# Mutating a nanobody against a cytochrome P460 family protein

The target was a cytochrome P460 family protein from Bradyrhizobium.

Target sequence: MFVGSPLTPNALNGGKANFPEFHNVYIEPGSYEIYKKTGEFPEGTIFFKELQLTLPAENPDGSRTEASGRGFFPGKLNGADVTVKDSKRYADTGGWGYYNFNHHEPKAPTAELQPKSECAFCHMASAKKDDVWTQFYPLLDK

Starting nanobody (VHH), numbered sequentially along the chain: QVQLVESGGGLVQVGGSLRLSCVVSGSLRILILMGWYRQAPGKRREMVADIFLSGLANYAGSVKGRFTISRDNAKKTSYLQMNNVKPEDTGVYYCRLWSLEDYWGQGTQVTVSS

The two are predicted to dock like this:
């Protein structure tokens, strides 16, 4: 189930955004139904994120003009991430395992658990609820 | 225990079509990445296609435009639709599941004949 797609393009961040793509975020539907009812993400919750580049820039701010207006428009896919809740397995990273299938083409055929310094650090420091960026997704913001 | 069972392999003529199925049984509720790999005689096993639970699919260059991977999450099943098959497509086709650990099927033979 799709929950949102933040974008923080390089051109608006001095050429060095931490995440210069659309982040198309999905939650596994069964876990979403439990979260909606209880306010808590159950064990085994899975988030899927696909990374999608913008179409080429036409303006210094990274935007382009299309029939719908001036802005940023989806281009090629550029990787994927999976995040899994398991309080026992991922105790070192706040109960969430972070898996990266590359942030560039080609997508890796498998992923390894990422260290705390790569993904979990930012989530634990700044995410509103249970290390999840619920503040950016109206369907998850309770 | 998790088990992967392939079906749909067999003999197919050059230019023909074949559909492979893989059913996952066992305790896993969520199947993250399902895929198909193949091994031709004298070659290493190679990725053919894979698909995330979201429906995001990836293909080897040699099959792109001819093969289509799909999945039915409710049935815990992946499908490989093989169209316009070539002699190079002959081999044993293995179902794969990556769901934090790797799981493999037993394989199903596909033979392309002229």
């Amino acid at each position: 189930m799709f929950v949102g797609s933040p974008l923080t393009p390089n051109a608006l961040n001095g050429g060095k955004a931490n995440f210069p793509e659309f982040h198309n975020v999905y939650i596994e539907p069964g876990s979403y139904e439990i979260y909606k009812k209880t306010g808590e993400f159950p064990e085994g919750t899975i988030f899927f994120k696909e990374l999608q580049l913008t179409l080429p820039a036409e303006n210094p701010d990274g935007s382009r003009t299309e029939a719908s207006g001036r802005g940023f428009f989806p281009g090629k896919l550029n990787g994927a991430d999976v995040t899994v809740k398991d309080s026992k397995r991922y105790a070192d990273t706040g109960g969430w395992g972070y898996y990266n299938f590359n942030h560039h083409e080609p997508k890796a055929p498998t992923a390894e658990l990422q260290p705390k310094s790569e993904c979990a650090f930012c989530h634990m420091a700044s995410a509103k609820k249970d290390d999840v960026w619920t503040q950016f997704y109206p369907l998850l913001d309770k | 225990q998790v088990q992967l069972v392939e079906s749909g392999g067999g003999l197919v003529q050059v230019g023909g079509s074949l559909r492979l199925s893989c059913v996952v049984s066992g305790s896993l509720r969520i199947l993250i990445l399902m895929g198909w790999y193949r091994q031709a005689p004298g070659k290493r096993r190679e990725m053919v296609a894979d698909i995330f639970l979201s429906g995001l699919a990836n293909y080897a260059g040699s099959v792109k435009g001819r093969f289509t991977i799909s999945r039915d999450n409710a049935k815990k099943t992946s499908y490989l639709q093989m169209n316009n098959v070539k002699p190079e497509d002959t081999g044993v086709y293995y179902c794969r599941l990556w769901s934090l650990e790797d799981y493999w099927g037993q394989g199903t033979q596909v033979t392309v004949s002229s």

Every structure described here, and every gain, loss or lack of change in binding, was estimated by computation rather than measured.

## CDR2 and its neighbours at the target's strands

The first trial combined F52M in the binder's CDR2 with L100N in CDR3. Phe52 had rested against the target's Phe48, Ala80, Phe101 and Lys107, and Leu100 against its Val84 and Tyr99. The variant was compared with the parent sequence, meaning the best design so far, and its predicted binding was judged worse.

No reliable bound structure emerged. Removing an aromatic ring and making a leucine polar could each have cost hydrophobic packing, but their effects could not be separated.

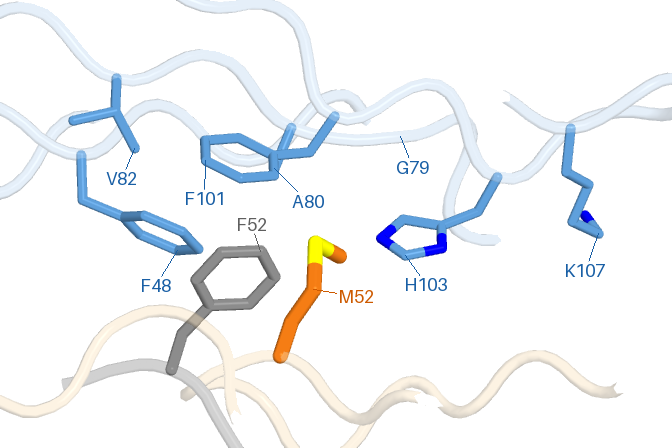
F52M near target Phe48, Ala80, Phe101 and Lys107, with the old side chain in gray, the new one in orange and target residues in blue. Here and below, any dashes link polar atoms that lie close in one sampled model; the description keeps to bonds found in a majority of the models.

The second trial paired L33F in CDR1 with S54T in CDR2, where Leu33 had touched target Phe101 and Ser54 target Phe48. The resulting nanobody was predicted to bind about as tightly as the parent sequence, which was retained.

Phe33 reached target Lys107 as well as Phe101, while Thr54 made no lasting contact. Binder Phe52 lost target Ala80 and Phe101, and binder Leu56 lost target Leu77, so gains and losses may have cancelled.

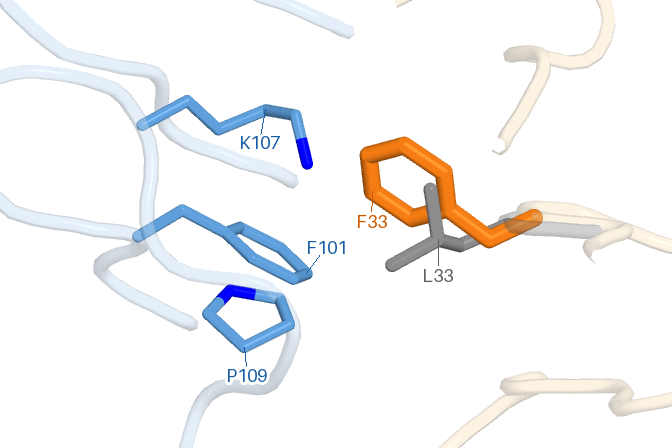
L33F beside target Phe101, Lys107 and Pro109.

F52V, made alone, replaced the ring that lay among target Phe48, Ala80, Phe101 and Lys107 with a short, branched side chain. This mutation was predicted to weaken binding greatly.

The variant could not be placed on the target with confidence. Valine was probably too small to span the surface that phenylalanine had covered.

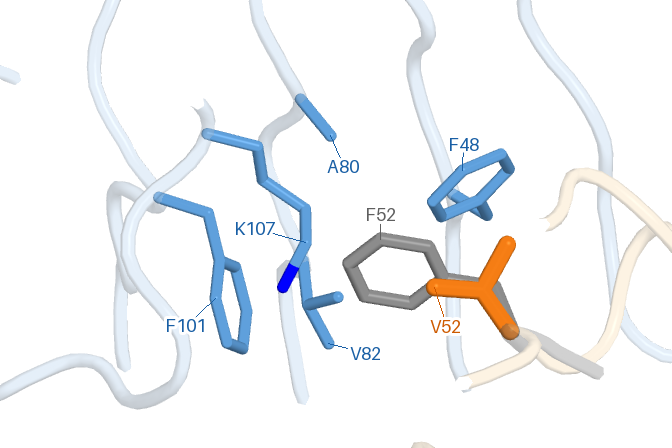
F52V, laid onto the earlier design's pose, with target Phe48, Ala80, Phe101 and Lys107.

D50N exchanged binder Asp50, which formed a salt bridge with target Lys107, for its neutral amide. The computed verdict was weaker binding than that of the parent sequence.

The new contacts were uncertain. Because asparagine is nearly the same size as aspartate, the lost negative charge was the likeliest cause.

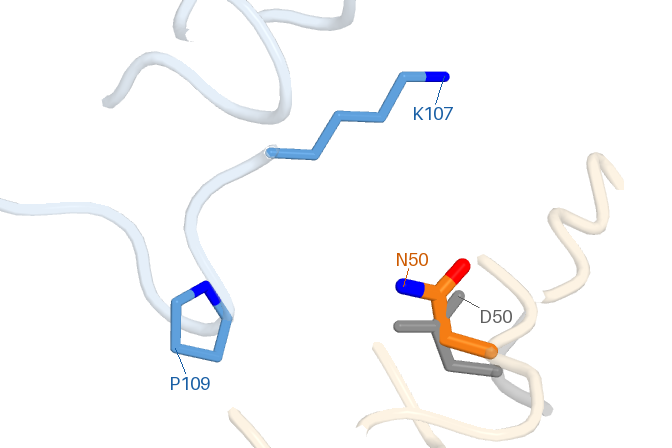
D50N near target Lys107 and Pro109.

F52L put leucine in place of the binder ring that touched target Phe48, Ala80, Phe101 and Lys107. For this mutation, predicted binding was lower.

Again there was no dependable pose. Leucine, like valine, is hydrophobic, so the results together suggested that the site favored the breadth and flatness of an aromatic ring.

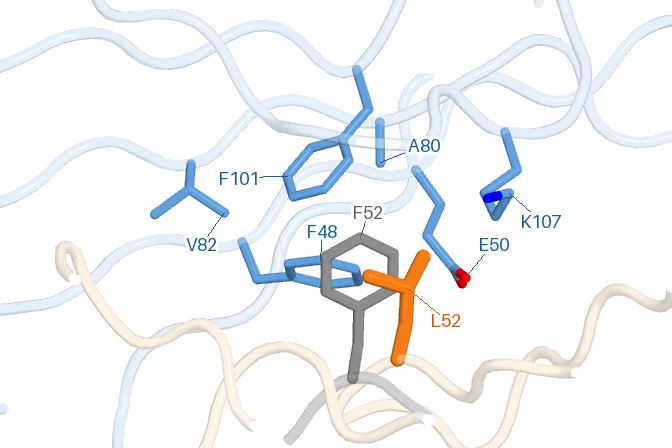
F52L among target Phe48, Ala80, Val82, Phe101 and Lys107.

## Around target Tyr26, Glu50 and Leu77

L56N introduced a polar side chain where binder Leu56 had leaned on target Phe48 and Leu77. Carrying it, the binder formed a modelled interaction far stronger than that of the parent sequence, and the mutation was carried forward.

Asn56 kept the contact with Leu77 and formed a hydrogen bond to target Glu50. Elsewhere, binder Arg29 met target Gly44, binder Leu53 met target Tyr26, and binder Trp98 met target Val82. An amide can donate a hydrogen bond to a carboxylate, as leucine cannot, and this may have helped the whole binder settle.

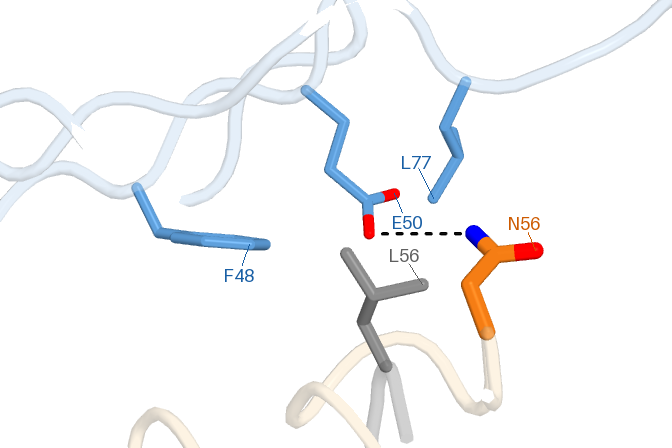
L56N with target Phe48, Glu50 and Leu77.

On this new background, L53F enlarged a binder residue that touched target Tyr26 and Phe48. Set against the parent sequence, the variant was judged better in predicted binding, and L53F was kept.

Phe53 touched the same target residues, and binder Leu33 gained contact with target Lys107. The ring probably offered its aromatic partners more surface than leucine had.

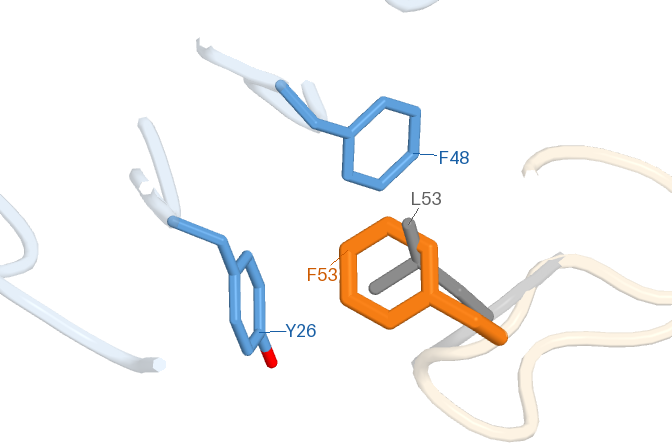
L53F beside target Tyr26 and Phe48.

L28V and N58L were tried together. Binder Leu28 had made no persistent contact with the target, and Asn58 had only grazed target Leu77 and Lys107. The result was predicted to be a far looser binder than the parent sequence.

No trustworthy pose was obtained, and the sparse original contacts did not explain so large a loss. Either mutation might have disturbed the shape of its loop.

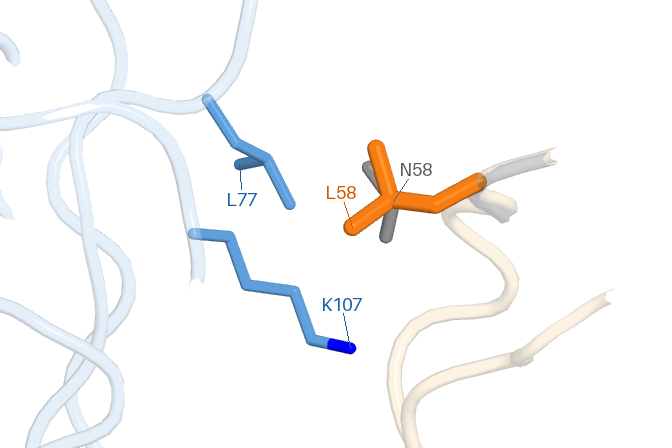
N58L, laid onto the earlier design's pose, near target Leu77 and Lys107.

N58Q alone lengthened the binder amide at the fringe of target Leu77 and Lys107 by one methylene group. The calculation predicted that it would weaken binding sharply.

The nanobody adopted a different pose, with Gln58 against target Glu43 and Gly44. The longer side chain may have fitted the original arrangement poorly, a reminder that a lightly engaged position need not be a tolerant one.

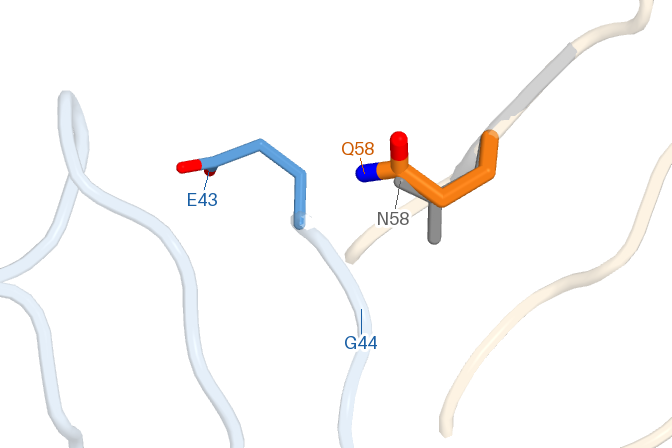
N58Q with target Glu43 and Gly44, the old binder laid onto the new pose.

F53I replaced the binder ring lying against target Tyr26 and Phe48 with a branched aliphatic side chain. The prediction was for weakened binding relative to the parent sequence.

Ile53 held Phe48 but no longer reached Tyr26. Binder Arg29, Leu33 and Ser54 also lost their packing against target Glu28, Lys107 and Tyr26, respectively. New contacts from binder Ile32 to target Phe101 and binder Trp98 to target Thr110 apparently did not compensate, again suggesting that a ring suited position 53.

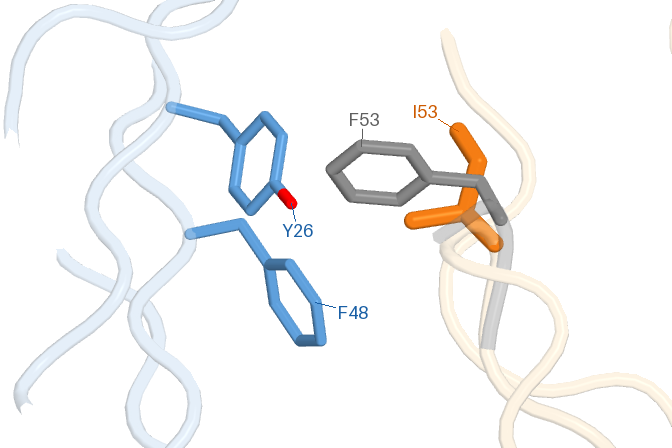
F53I next to target Tyr26 and Phe48.

## CDR1 and CDR2 around target Phe48 and Lys107

I32V trimmed a single carbon from a CDR1 residue that sat against target Phe48 and Val82. With this mutation, computed binding was much lower.

Val32 retained only Phe48. Binder Leu33 also parted from target Lys107, and binder Ser54 from target Tyr26. The shorter side chain probably left a gap in the hydrophobic centre, with effects that spread to its neighbours.

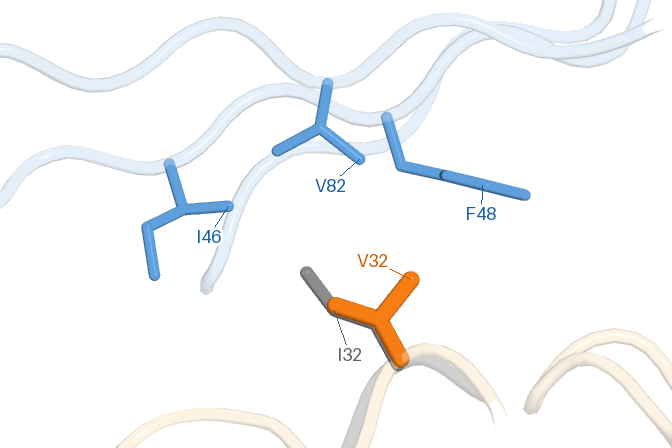
I32V with target Ile46, Phe48 and Val82.

S54T was then combined with N58D. Binder Ser54 had touched target Tyr26 and hydrogen-bonded to Glu50, while binder Asn58 had just brushed target Leu77 and Lys107. With both mutations, the binder formed a predicted interaction stronger than that of the parent sequence, and both were carried forward.

Thr54 preserved the hydrogen bond and nestled against target Tyr26, Phe48 and Glu50. Asp58 formed a salt bridge with target Lys107, joining binder Asp50 there. Unlike glutamine or leucine, aspartate closely matched the old asparagine while adding a complementary charge. Either mutation could have supplied the gain, since neither was tried alone.

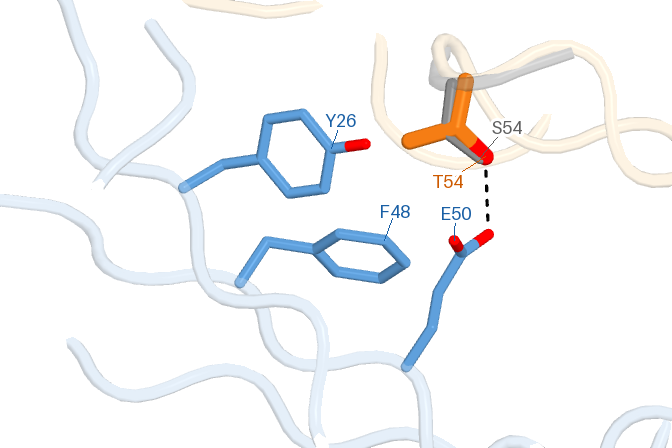
S54T beside target Tyr26, Phe48 and Glu50.

N56R placed a long, positive side chain where binder Asn56 had hydrogen-bonded to target Glu50 and touched Leu77. In comparison with the parent sequence, its modelled binding was judged worse.

Arg56 made a salt bridge with target Glu50, bonded to the backbone of target Asn78, and lay along Phe48, Glu50 and Leu77. Binder Ile30 and Phe53 gained target Glu28, and binder Ile32 gained target Ile46. However, binder Arg29 lost its packing with target Glu28 and Gly44 and its hydrogen bond to Ser31. Accommodating the bulky arginine may have shifted the binder at a cost greater than the local gain.

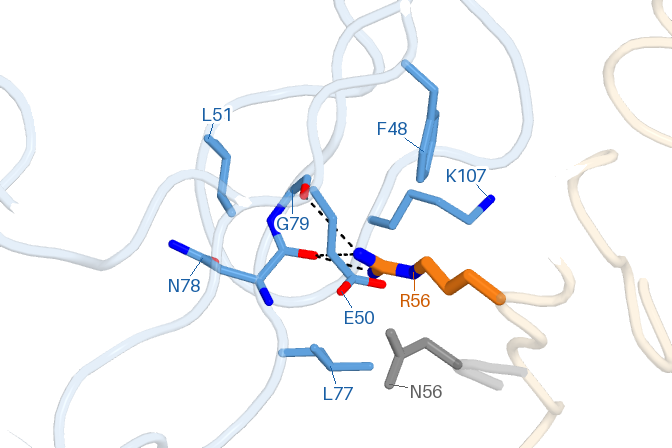
N56R among target Phe48, Glu50, Leu77 and Asn78.

G55D added an acidic side chain at a CDR2 glycine that had no stable contact with the target. The resulting binder was expected to hold about as tightly as the parent sequence, and the mutation was not adopted.

Asp55 found no steady partner either, although binder Phe52 lost touch with target Leu77. The new charge probably faced solvent.

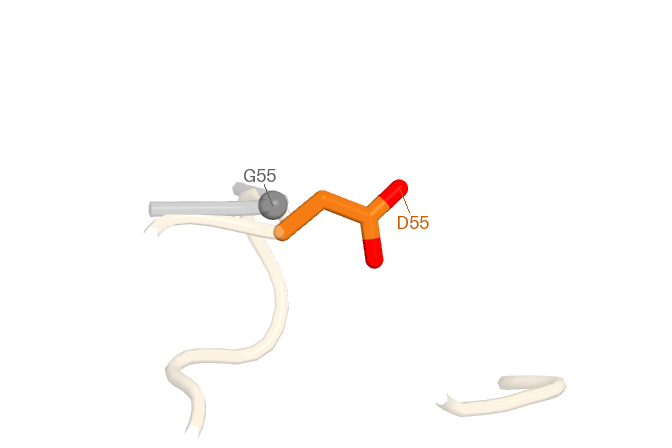
G55D, with no target residue close enough to be drawn.

I32L was paired with D50N. Binder Ile32 had contacted target Phe48 and Val82, and Asp50 had made its salt bridge with target Lys107. Together, the mutations were predicted to weaken binding.

Leu32 kept Val82 but lost Phe48, and Asn50 held Lys107 through a hydrogen bond in place of the salt bridge. Binder Leu33 lost target Lys107, and binder Phe52 lost target Leu77. D50N had already been unfavorable alone on the starting design, so the share due to leucine's different branching remained unclear.

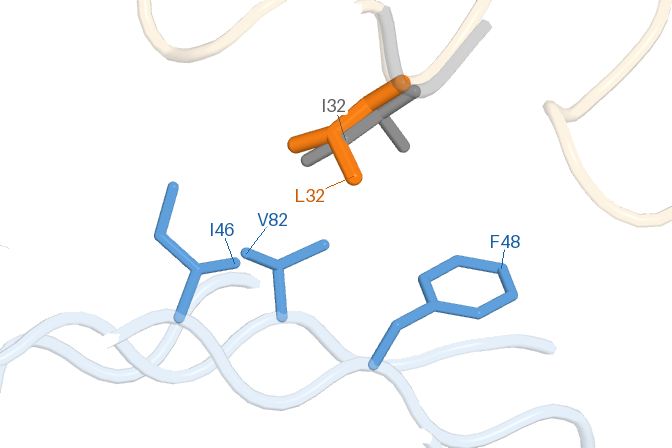
I32L near target Ile46, Phe48 and Val82.

## The edge at target Glu28 and Ser31

R29F was combined with F53L, a return to the starting residue. Binder Arg29 had lain against target Glu28 and Gly44, forming a salt bridge with Glu28 and hydrogen bonds to target Ser31 and the backbone of Glu43 and Gly44. Binder Phe53 had touched target Tyr26 and Phe48. The computed call was weaker binding than for the parent sequence.

Phe29 merely rested on Glu28, and Leu53 kept only Phe48, although binder Trp98 gained a hydrogen bond to the backbone of target Ala111. Phenylalanine could not reproduce arginine's polar network, and leucine had earlier been the less favored residue at position 53, so both mutations plausibly contributed.

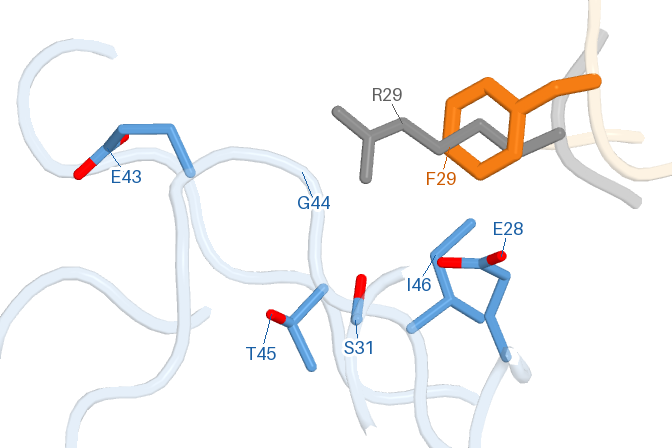
R29F with target Glu28, Ser31, Glu43 and Gly44.

## The interface as a whole

The best design carried L53F, S54T, L56N and N58D, all in CDR2. It was predicted to bind far better than the starting nanobody, and its interface was modelled with confidence.

Final sequence: QVQLVESGGGLVQVGGSLRLSCVVSGSLRILILMGWYRQAPGKRREMVADIFFTGNADYAGSVKGRFTISRDNAKKTSYLQMNNVKPEDTGVYYCRLWSLEDYWGQGTQVTVSS

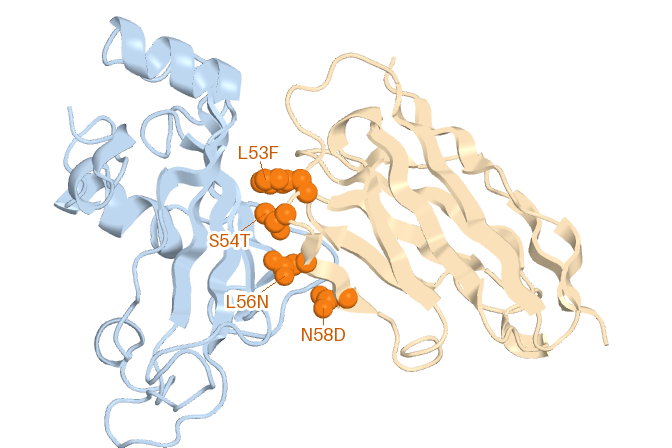
The whole final complex, with the target in pale blue, the binder in pale orange and the side chains that differ from the start as orange spheres.

The predictions favored a closely fitted hydrophobic centre over the target's strands: aromatic rings at binder positions 52 and 53 around target Phe48, and isoleucine at position 32 reaching both Phe48 and Val82. Binder Ile30, Leu33, Trp98 and Leu100 extended this surface, and Arg96 hydrogen-bonded to the target loop at Pro109 and Thr110, but none of these was varied alone.

Around that centre, the predictions favored matched polar groups. These were binder Asp50 and Asp58 facing target Lys107, compact hydrogen-bond donors at binder positions 54 and 56 facing target Glu50, and binder Arg29 facing target Glu28 and Ser31. The evidence was clearest for Asp50 and Asn56, whose effects were isolated by single mutations.

They disfavored replacing either CDR2 ring with an aliphatic side chain, shortening binder Ile32, neutralizing Asp50, lengthening position 58 to glutamine, and placing arginine at position 56, even though it made a salt bridge there.